The target is a DUF2948 family protein from Alphaproteobacteria.

Target sequence: MNDRQKLAALDLADLTVLSSLLQDATVLVGDMGYDAEAEQFMLVAARFITEDDHNRRRLMGVNIDGVKRARRYGIDLNRKEDVLSLLSVTFSGMSVDLTFSGDAMLTLETDQIRVFAADLDEGWVTGFQPSHNSD

Starting nanobody, numbered sequentially along the chain: EVQLVESGGGQVETGGSLRLSCQASGSTSRINLMAWFRQRPGKEREFVATIMLRGGTATYGSSVKGRFTISRDNAKSTVYLQMNSLKPEDTAVYYCYALRGRGESWGQGTQVTVSS

Backbone model:
Amino acid sequence: MNDRQKLAALDLADLTVLSSLLQDATVLVGDMGYDAEAEQFMLVAARFITEDDHNRRRLMGVNIDGVKRARRYGIDLNRKEDVLSLLSVTFSGMSVDLTFSGDAMLTLETDQIRVFAADLDEGWVTGFQPSHNSD
Amino acid sequence: EVQLVESGGGQVETGGSLRLSCQASGSTSRINLMAWFRQRPGKEREFVATIMLRGGTATYGSSVKGRFTISRDNAKSTVYLQMNSLKPEDTAVYYCYALRGRGESWGQGTQVTVSS
């Protein structure tokens, strides 16, 4: 069995663990998506693997359910090659909020926490990322 | 409840090509991302490629970048893996993967054998 992290966040304590796993993760704008019909928001993040001590990152897919509306601040969805640094994931009672560096933010309106996240790869050493080809 | 069925595996010579397919059935509208993993003999499963089904880009493992291409046909709930310039170290069982809103699903796997 691989060492993949998987997390279902259903309350504030779970969300705090998820936020810690995603601290300083990088997210390409083109790897975000909102499906209003399914009420789902998804992103792919390159998270830091802290237990490794070798500056390794690993891709994690994050699905957020029950999202009635997604609002953005400081993010241009047309610039799919832009990279954002995720600082925190929090819940206000009315939304799950993703706060990024540079005053960027996503507000995902929902009245409950229903998040599923799973590592997608084994990780790589940071400093060179040849795998992202936005077209 | 999603079922994933891989096909297209087989035996091929070094430098050859294969195309894998993975068809999803069941509650496929909840699938946001599909991916390929592989398990080489005696090794853990490792990431090969992923693609977001709703507007995302494709991402590849470093060992396959430039040789493998993932693509999708959302109308058929199918993803493909075009594998070119195959090497003996690409010999593995290849597994289809889907990330859903409430979990993940795995296929049963298809064997790829690259002979020297």

Every structure and binding outcome here was estimated by computation, and none was measured.

We began with phenylalanine in place of the nanobody's Tyr97, in CDR3, and here's the takeaway: predicted binding deteriorated. The swap removed a hydroxyl and kept the ring. Neither version could be placed reliably on the target, so contacts offered no explanation, and the starting sequence remained the working design.

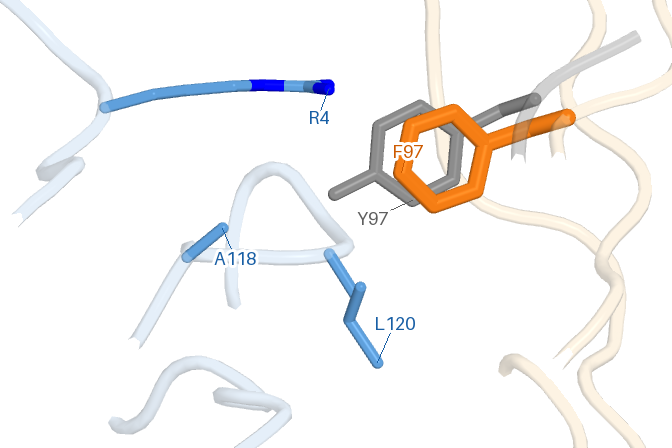
Phenylalanine in place of Tyr97 near the target's Arg4, Ala118 and Leu120, with the old side chain gray, the new one orange and target residues blue. These views use one predicted model apiece and draw its polar contacts as dashes; only those that persist from model to model count as bonds in the text.

The outcome of asparagine in place of Gly55, in CDR2, was a loss in predicted engagement of the target. This added a polar amide where there had been no side chain, but the binding position stayed uncertain, and we kept the glycine.

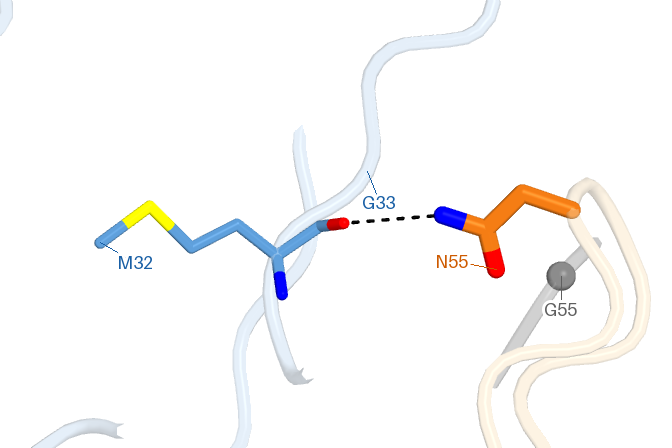
Asparagine in place of Gly55, with the target's Met32 and Gly33.

As a result of isoleucine in place of Gly103, in CDR3, predicted affinity was lost. A branched side chain restricts the backbone far more than glycine does, though without a dependable complex the cause stayed open.

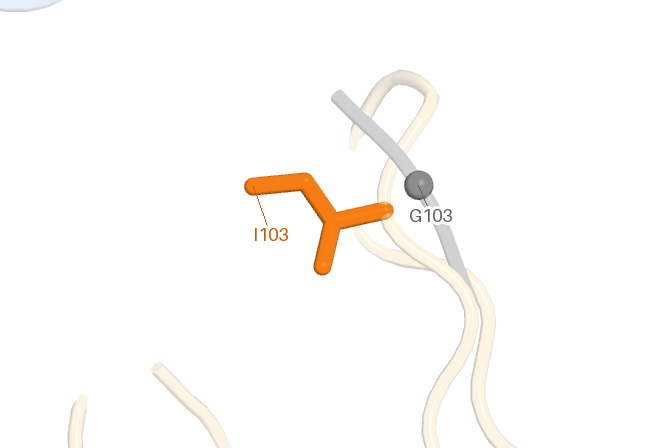
Isoleucine in place of Gly103, with the old binder laid onto the new pose and no target residue near enough to draw.

Next door, we tried leucine in place of Glu104, and the takeaway was that modelled binding deteriorated. A negative charge had given way to a hydrocarbon, but again there were no trustworthy contacts to compare.

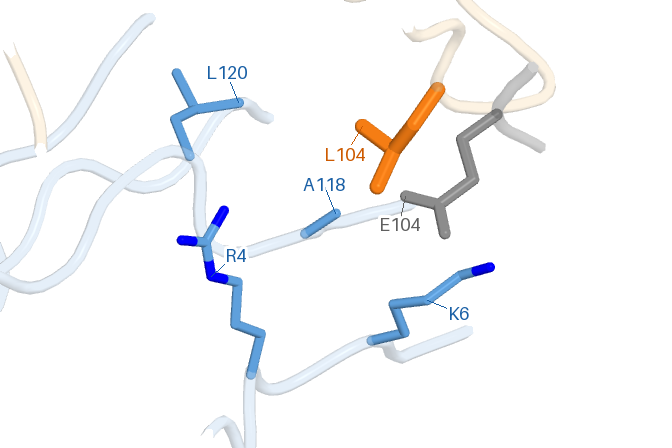
Leucine in place of Glu104, with the target's Arg4, Lys6, Ala118 and Leu120.

For serine in place of Gly103, the outcome was a loss in computed engagement. The nanobody still had no settled position. Since small, polar serine and bulky isoleucine both fell short, glycine's flexibility may have mattered here.

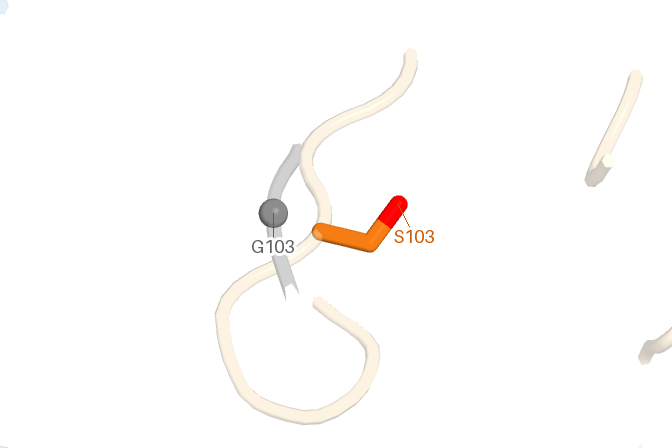
Serine in place of Gly103, with the old binder laid onto the new pose and no target residue close enough to show.

With glycine in place of Asn32, in CDR1, predicted affinity was gained, and by a large margin. The nanobody now took up a well-defined position, with Gly32 just brushing the target's Gln40, Met42 and Asn63. Such light contact suggested that the benefit lay in removing an obstacle, or in letting the loop bend against the target's strands. This became the working design.

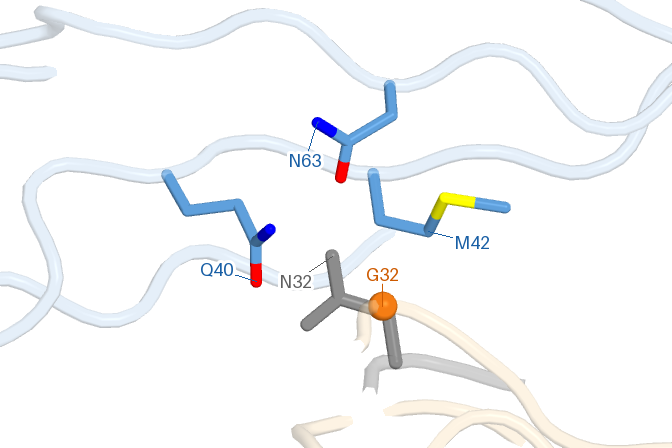
Glycine in place of Asn32, with the target's Gln40, Met42 and Asn63.

Here's the takeaway for valine in place of Arg54, in CDR2: predicted binding improved. Arginine had rested against the target's Asp35 and formed a salt bridge with it. Valine gave up that pairing but lay along the target's Gly33, Tyr34 and Asp35. A compact side chain fitted to the strand was apparently worth more than a flexible, charged one. We carried Val54 forward.

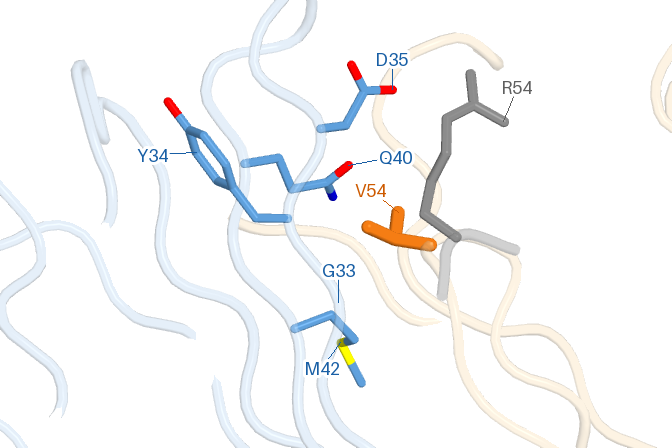
Valine in place of Arg54, with target residues including Gly33, Tyr34 and Asp35.

The outcome of histidine in place of Tyr97 was a large loss in predicted engagement. Tyrosine had pressed against the target's Leu120, whereas the smaller, more polar ring only grazed it. That hydrophobic contact probably needed the larger ring, and tyrosine stayed.

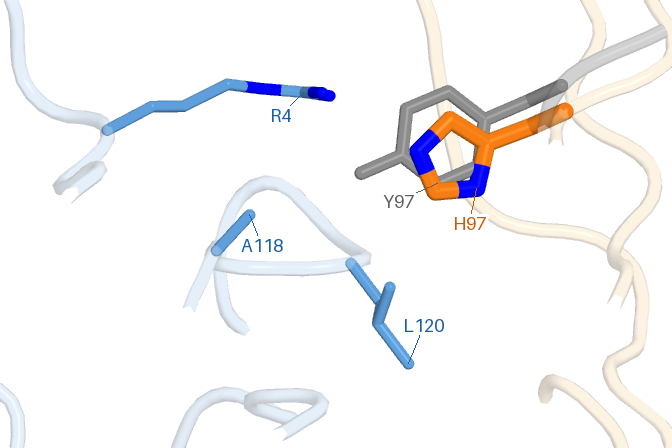
Histidine in place of Tyr97, with the target's Arg4, Ala118 and Leu120.

As a result of lysine in place of Ile31, in CDR1, much of the predicted affinity was lost. Isoleucine had lightly touched the target's Gln40, while lysine leaned on the target's Ala38. Elsewhere, the nanobody's Arg30 lost its backbone hydrogen bond to Gln40, and its Leu33 and Val54 came away from the target's Leu120 and Tyr34, respectively. Ile31 may therefore have been holding the loop in shape, and we kept it.

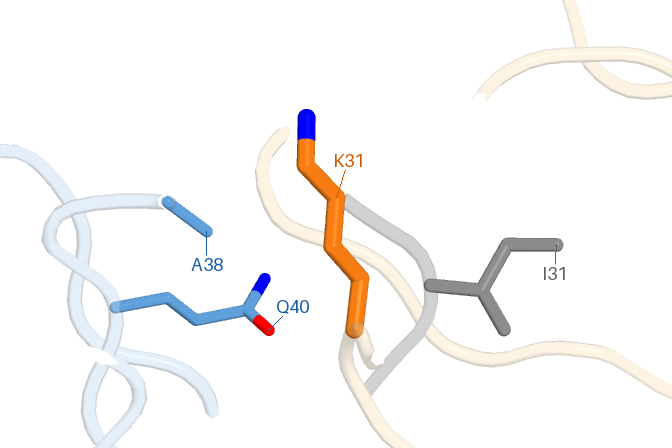
Lysine in place of Ile31, with the target's Ala38 and Gln40.

The takeaway for leucine in place of Gly32 was that modelled binding deteriorated sharply. Where glycine had sat close to the target's Gln40, Met42 and Asn63, leucine left the whole complex uncertain, just as asparagine had. With polar and nonpolar side chains faring alike, lack of room or a need for glycine's backbone freedom seemed the likely reason. Gly32 stayed.

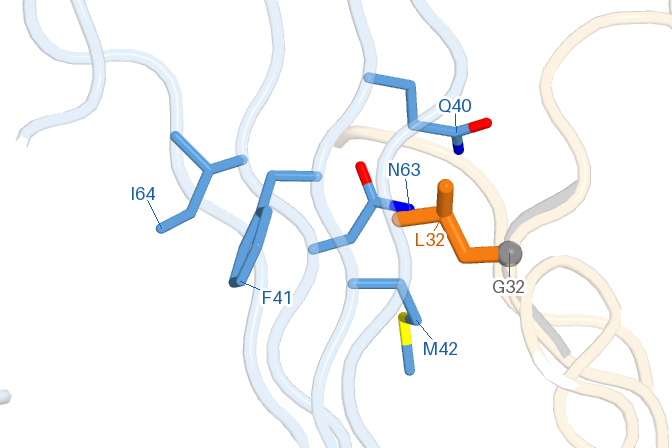
Leucine in place of Gly32, laid onto the earlier design's pose, with target residues including Gln40, Met42 and Asn63.

We returned to asparagine in place of Gly55, and the outcome for predicted engagement was an improvement. Glycine had only skimmed the target's Met32 and Gly33. Asparagine hydrogen-bonded to the backbone of the target's Gly30 and Met32, which seemingly outweighed the loss of contacts from the nanobody's Val54 to Tyr34 and from its Thr59 to the target's Leu59.

The same swap had been unfavorable before Gly32 and Val54 were present, so its value depended on context, presumably on having a settled interface. Asn55 joined the working design.

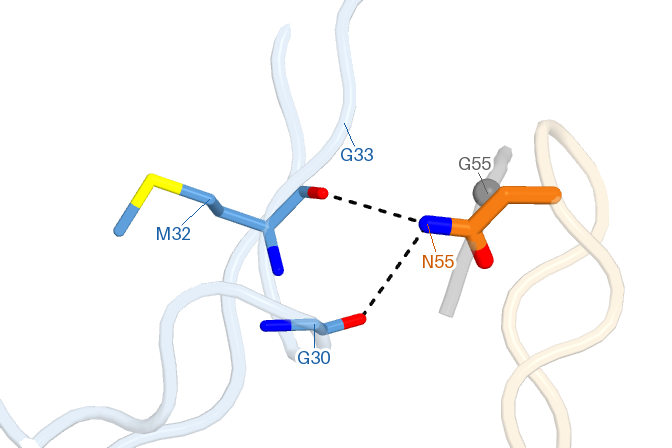
Asparagine in place of Gly55, with the target's Gly30, Met32 and Gly33.

With arginine in place of Gly103, predicted affinity fell steeply. Glycine had made glancing contact with the target's Phe116, and arginine found no lasting partner. The nanobody's Met52 and Arg102 gained contacts with the target's Leu43 and Phe116, respectively, without making up the difference. As with isoleucine and serine, a side chain here may have disturbed the loop, so glycine remained.

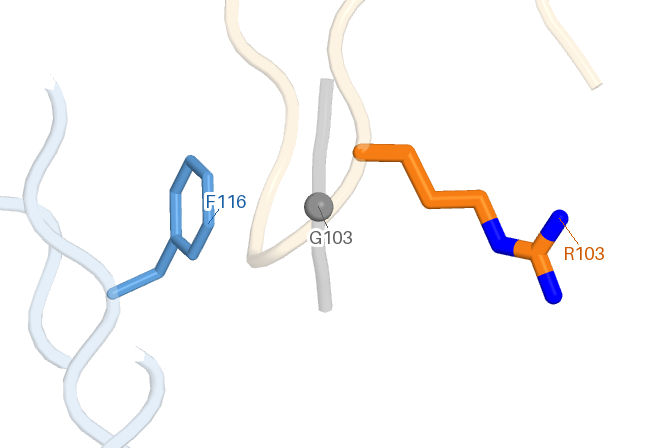
Arginine in place of Gly103, with the target's Phe116.

Here's the takeaway for aspartate in place of Asn55: computed binding deteriorated greatly. The hydrogen bonds to the target's Gly30 and Met32 vanished, leaving a faint contact with Met32, and the nanobody's Thr57 no longer nestled against Gly30. Aspartate has nearly asparagine's shape but cannot donate hydrogen bonds to backbone carbonyls, which likely explained the drop. We kept Asn55.

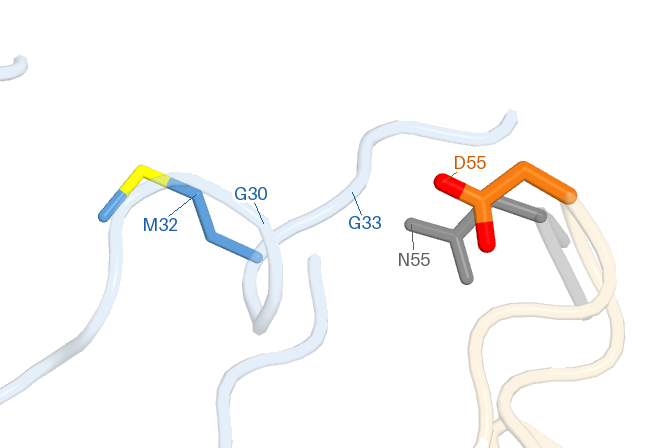
Aspartate in place of Asn55, with the target's Gly30, Met32 and Gly33.

The outcome of serine in place of Thr57, also in CDR2, was an improvement in predicted engagement. Threonine had rested on the target's Gly30 and hydrogen-bonded to its backbone. Serine gave up the packing, kept the bond and added one to the target's Asp31, perhaps because losing a methyl group freed the hydroxyl to reorient.

Farther away, the nanobody's Phe37 met the target's Met1 and its Thr59 regained Leu59, while its Arg30 lost a hydrogen bond to the target's Ala38 backbone. We carried Ser57 forward.

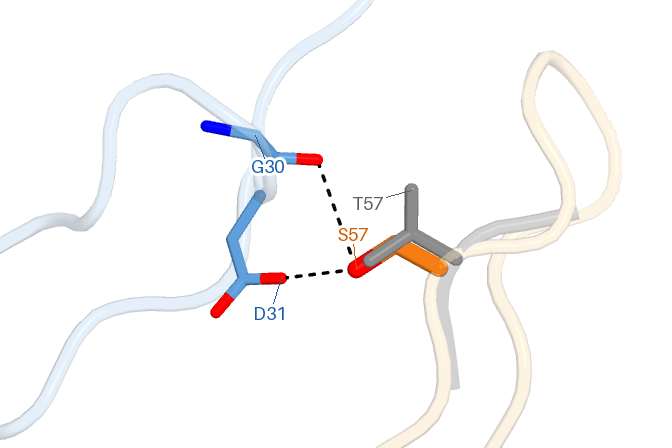
Serine in place of Thr57, with the target's Gly30 and Asp31.

As a result of asparagine in place of Ser29, in CDR1, predicted affinity was neither gained nor lost to any clear degree. Serine had grazed the target's Ala38 and Gln40, and asparagine grazed only Ala38. Little seemed to depend on this edge of the interface, and the working design was unchanged.

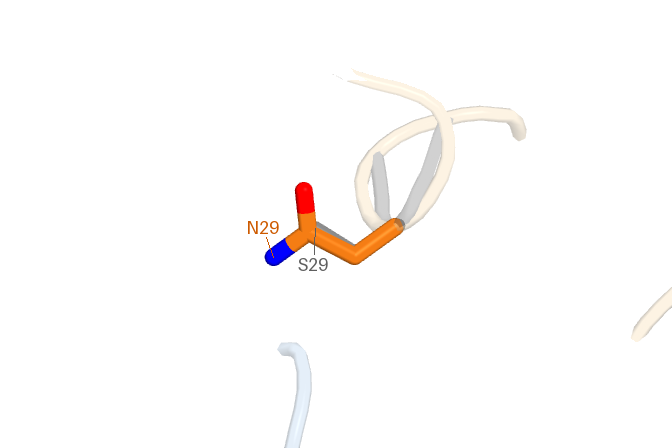
Asparagine in place of Ser29, with no target residue near enough to draw.

For threonine in place of Ser29, the takeaway was that modelled binding held roughly steady. It too kept only the light touch on Ala38, consistent with a position that tolerated small polar residues. Serine stayed.

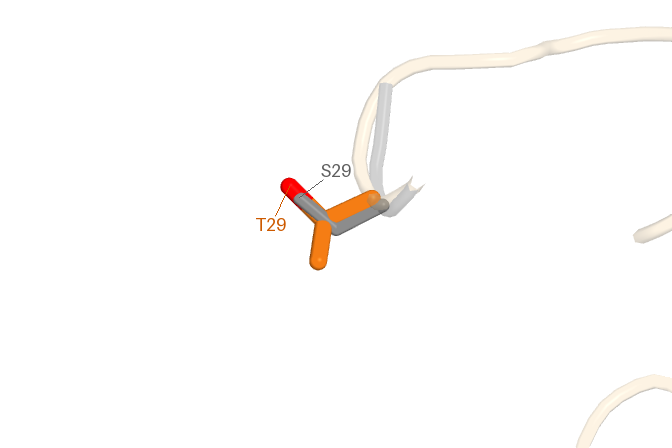
Threonine in place of Ser29, with no target residue close enough to show.

The outcome of threonine in place of Tyr97 was a heavy loss in predicted engagement. In the working design, tyrosine both lay against the target's Leu120 and hydrogen-bonded to its Arg4. Threonine, probably too short, held neither. The nanobody's Phe37 and Glu44 also let go of the target's Met1, and although Leu33, Met52 and Arg102 found new contacts, these did not compensate. We kept tyrosine.

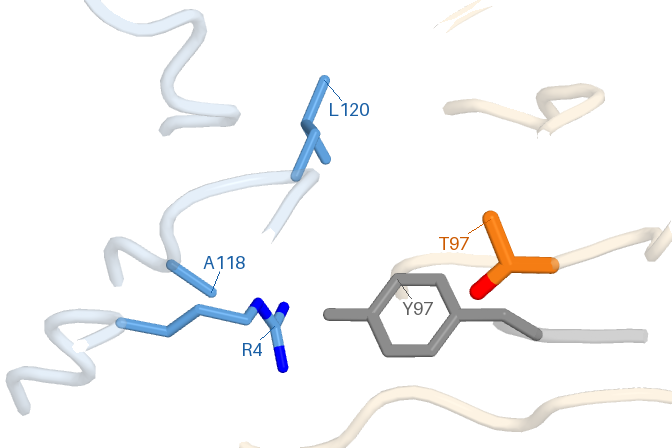
Threonine in place of Tyr97, with the target's Arg4, Ala118 and Leu120.

With glutamate in place of Tyr97, predicted affinity was lost, again by a large margin. Glutamate formed salt bridges with the target's Arg4 and Lys6, but gave up tyrosine's contact with Leu120. The nanobody's Leu33 also left the target's Leu120 and Met42, amid shifts involving its Thr50 and Met52. Charge pairing apparently could not replace the ring's hydrophobic fit, so Tyr97 stayed.

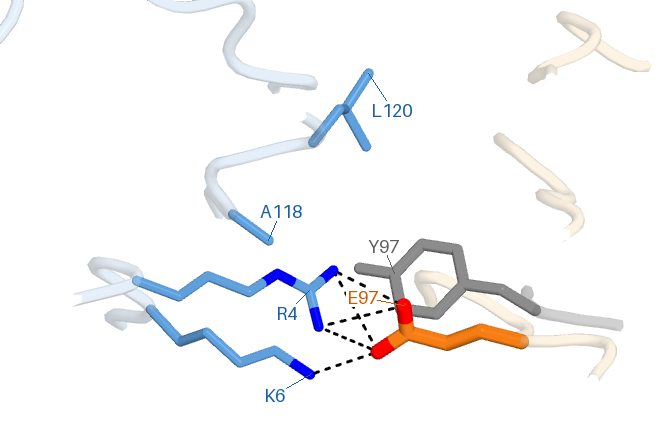
Glutamate in place of Tyr97, with the target's Arg4, Lys6, Ala118 and Leu120.

The best design overall carried Gly32, Val54, Asn55 and Ser57. It had a confidently modelled interface and was predicted to bind far better than the starting nanobody.

Its sequence: EVQLVESGGGQVETGGSLRLSCQASGSTSRIGLMAWFRQRPGKEREFVATIMLVNGSATYGSSVKGRFTISRDNAKSTVYLQMNSLKPEDTAVYYCYALRGRGESWGQGTQVTVSS

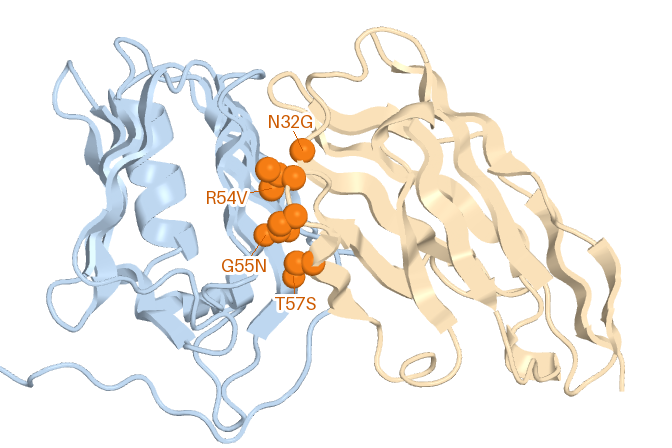
The whole final complex, with the target pale blue, the binder pale orange and the side chains that differ from the start as orange spheres.

So what did this target want? The predictions favored hydrophobic cover for its Leu120, supplied by the nanobody's Leu33, Phe37, Phe47 and Tyr97, and for its Met42, supplied by Leu33, Met52 and Leu99. Around that core, the nanobody's Glu104 paired with the target's Arg4 and Lys6, and its Arg30 with the target's Asp65. Of these nanobody residues, only Tyr97 was varied once the interface had settled, and its large ring and hydroxyl were preferred to every alternative tried.

Along the target's stretch from Gly30 to Asp35, the predictions favored compact CDR2 side chains: nonpolar valine at 54, an amide able to donate hydrogen bonds at 55, and serine's small hydroxyl at 57. They also favored glycine at nanobody positions 32 and 103 and isoleucine at 31, while 29 accepted any of the small polar residues tried. What they disfavored was added bulk at those glycines, lysine at 31, aspartate at 55, and trading close packing for salt bridges at 54 or 97.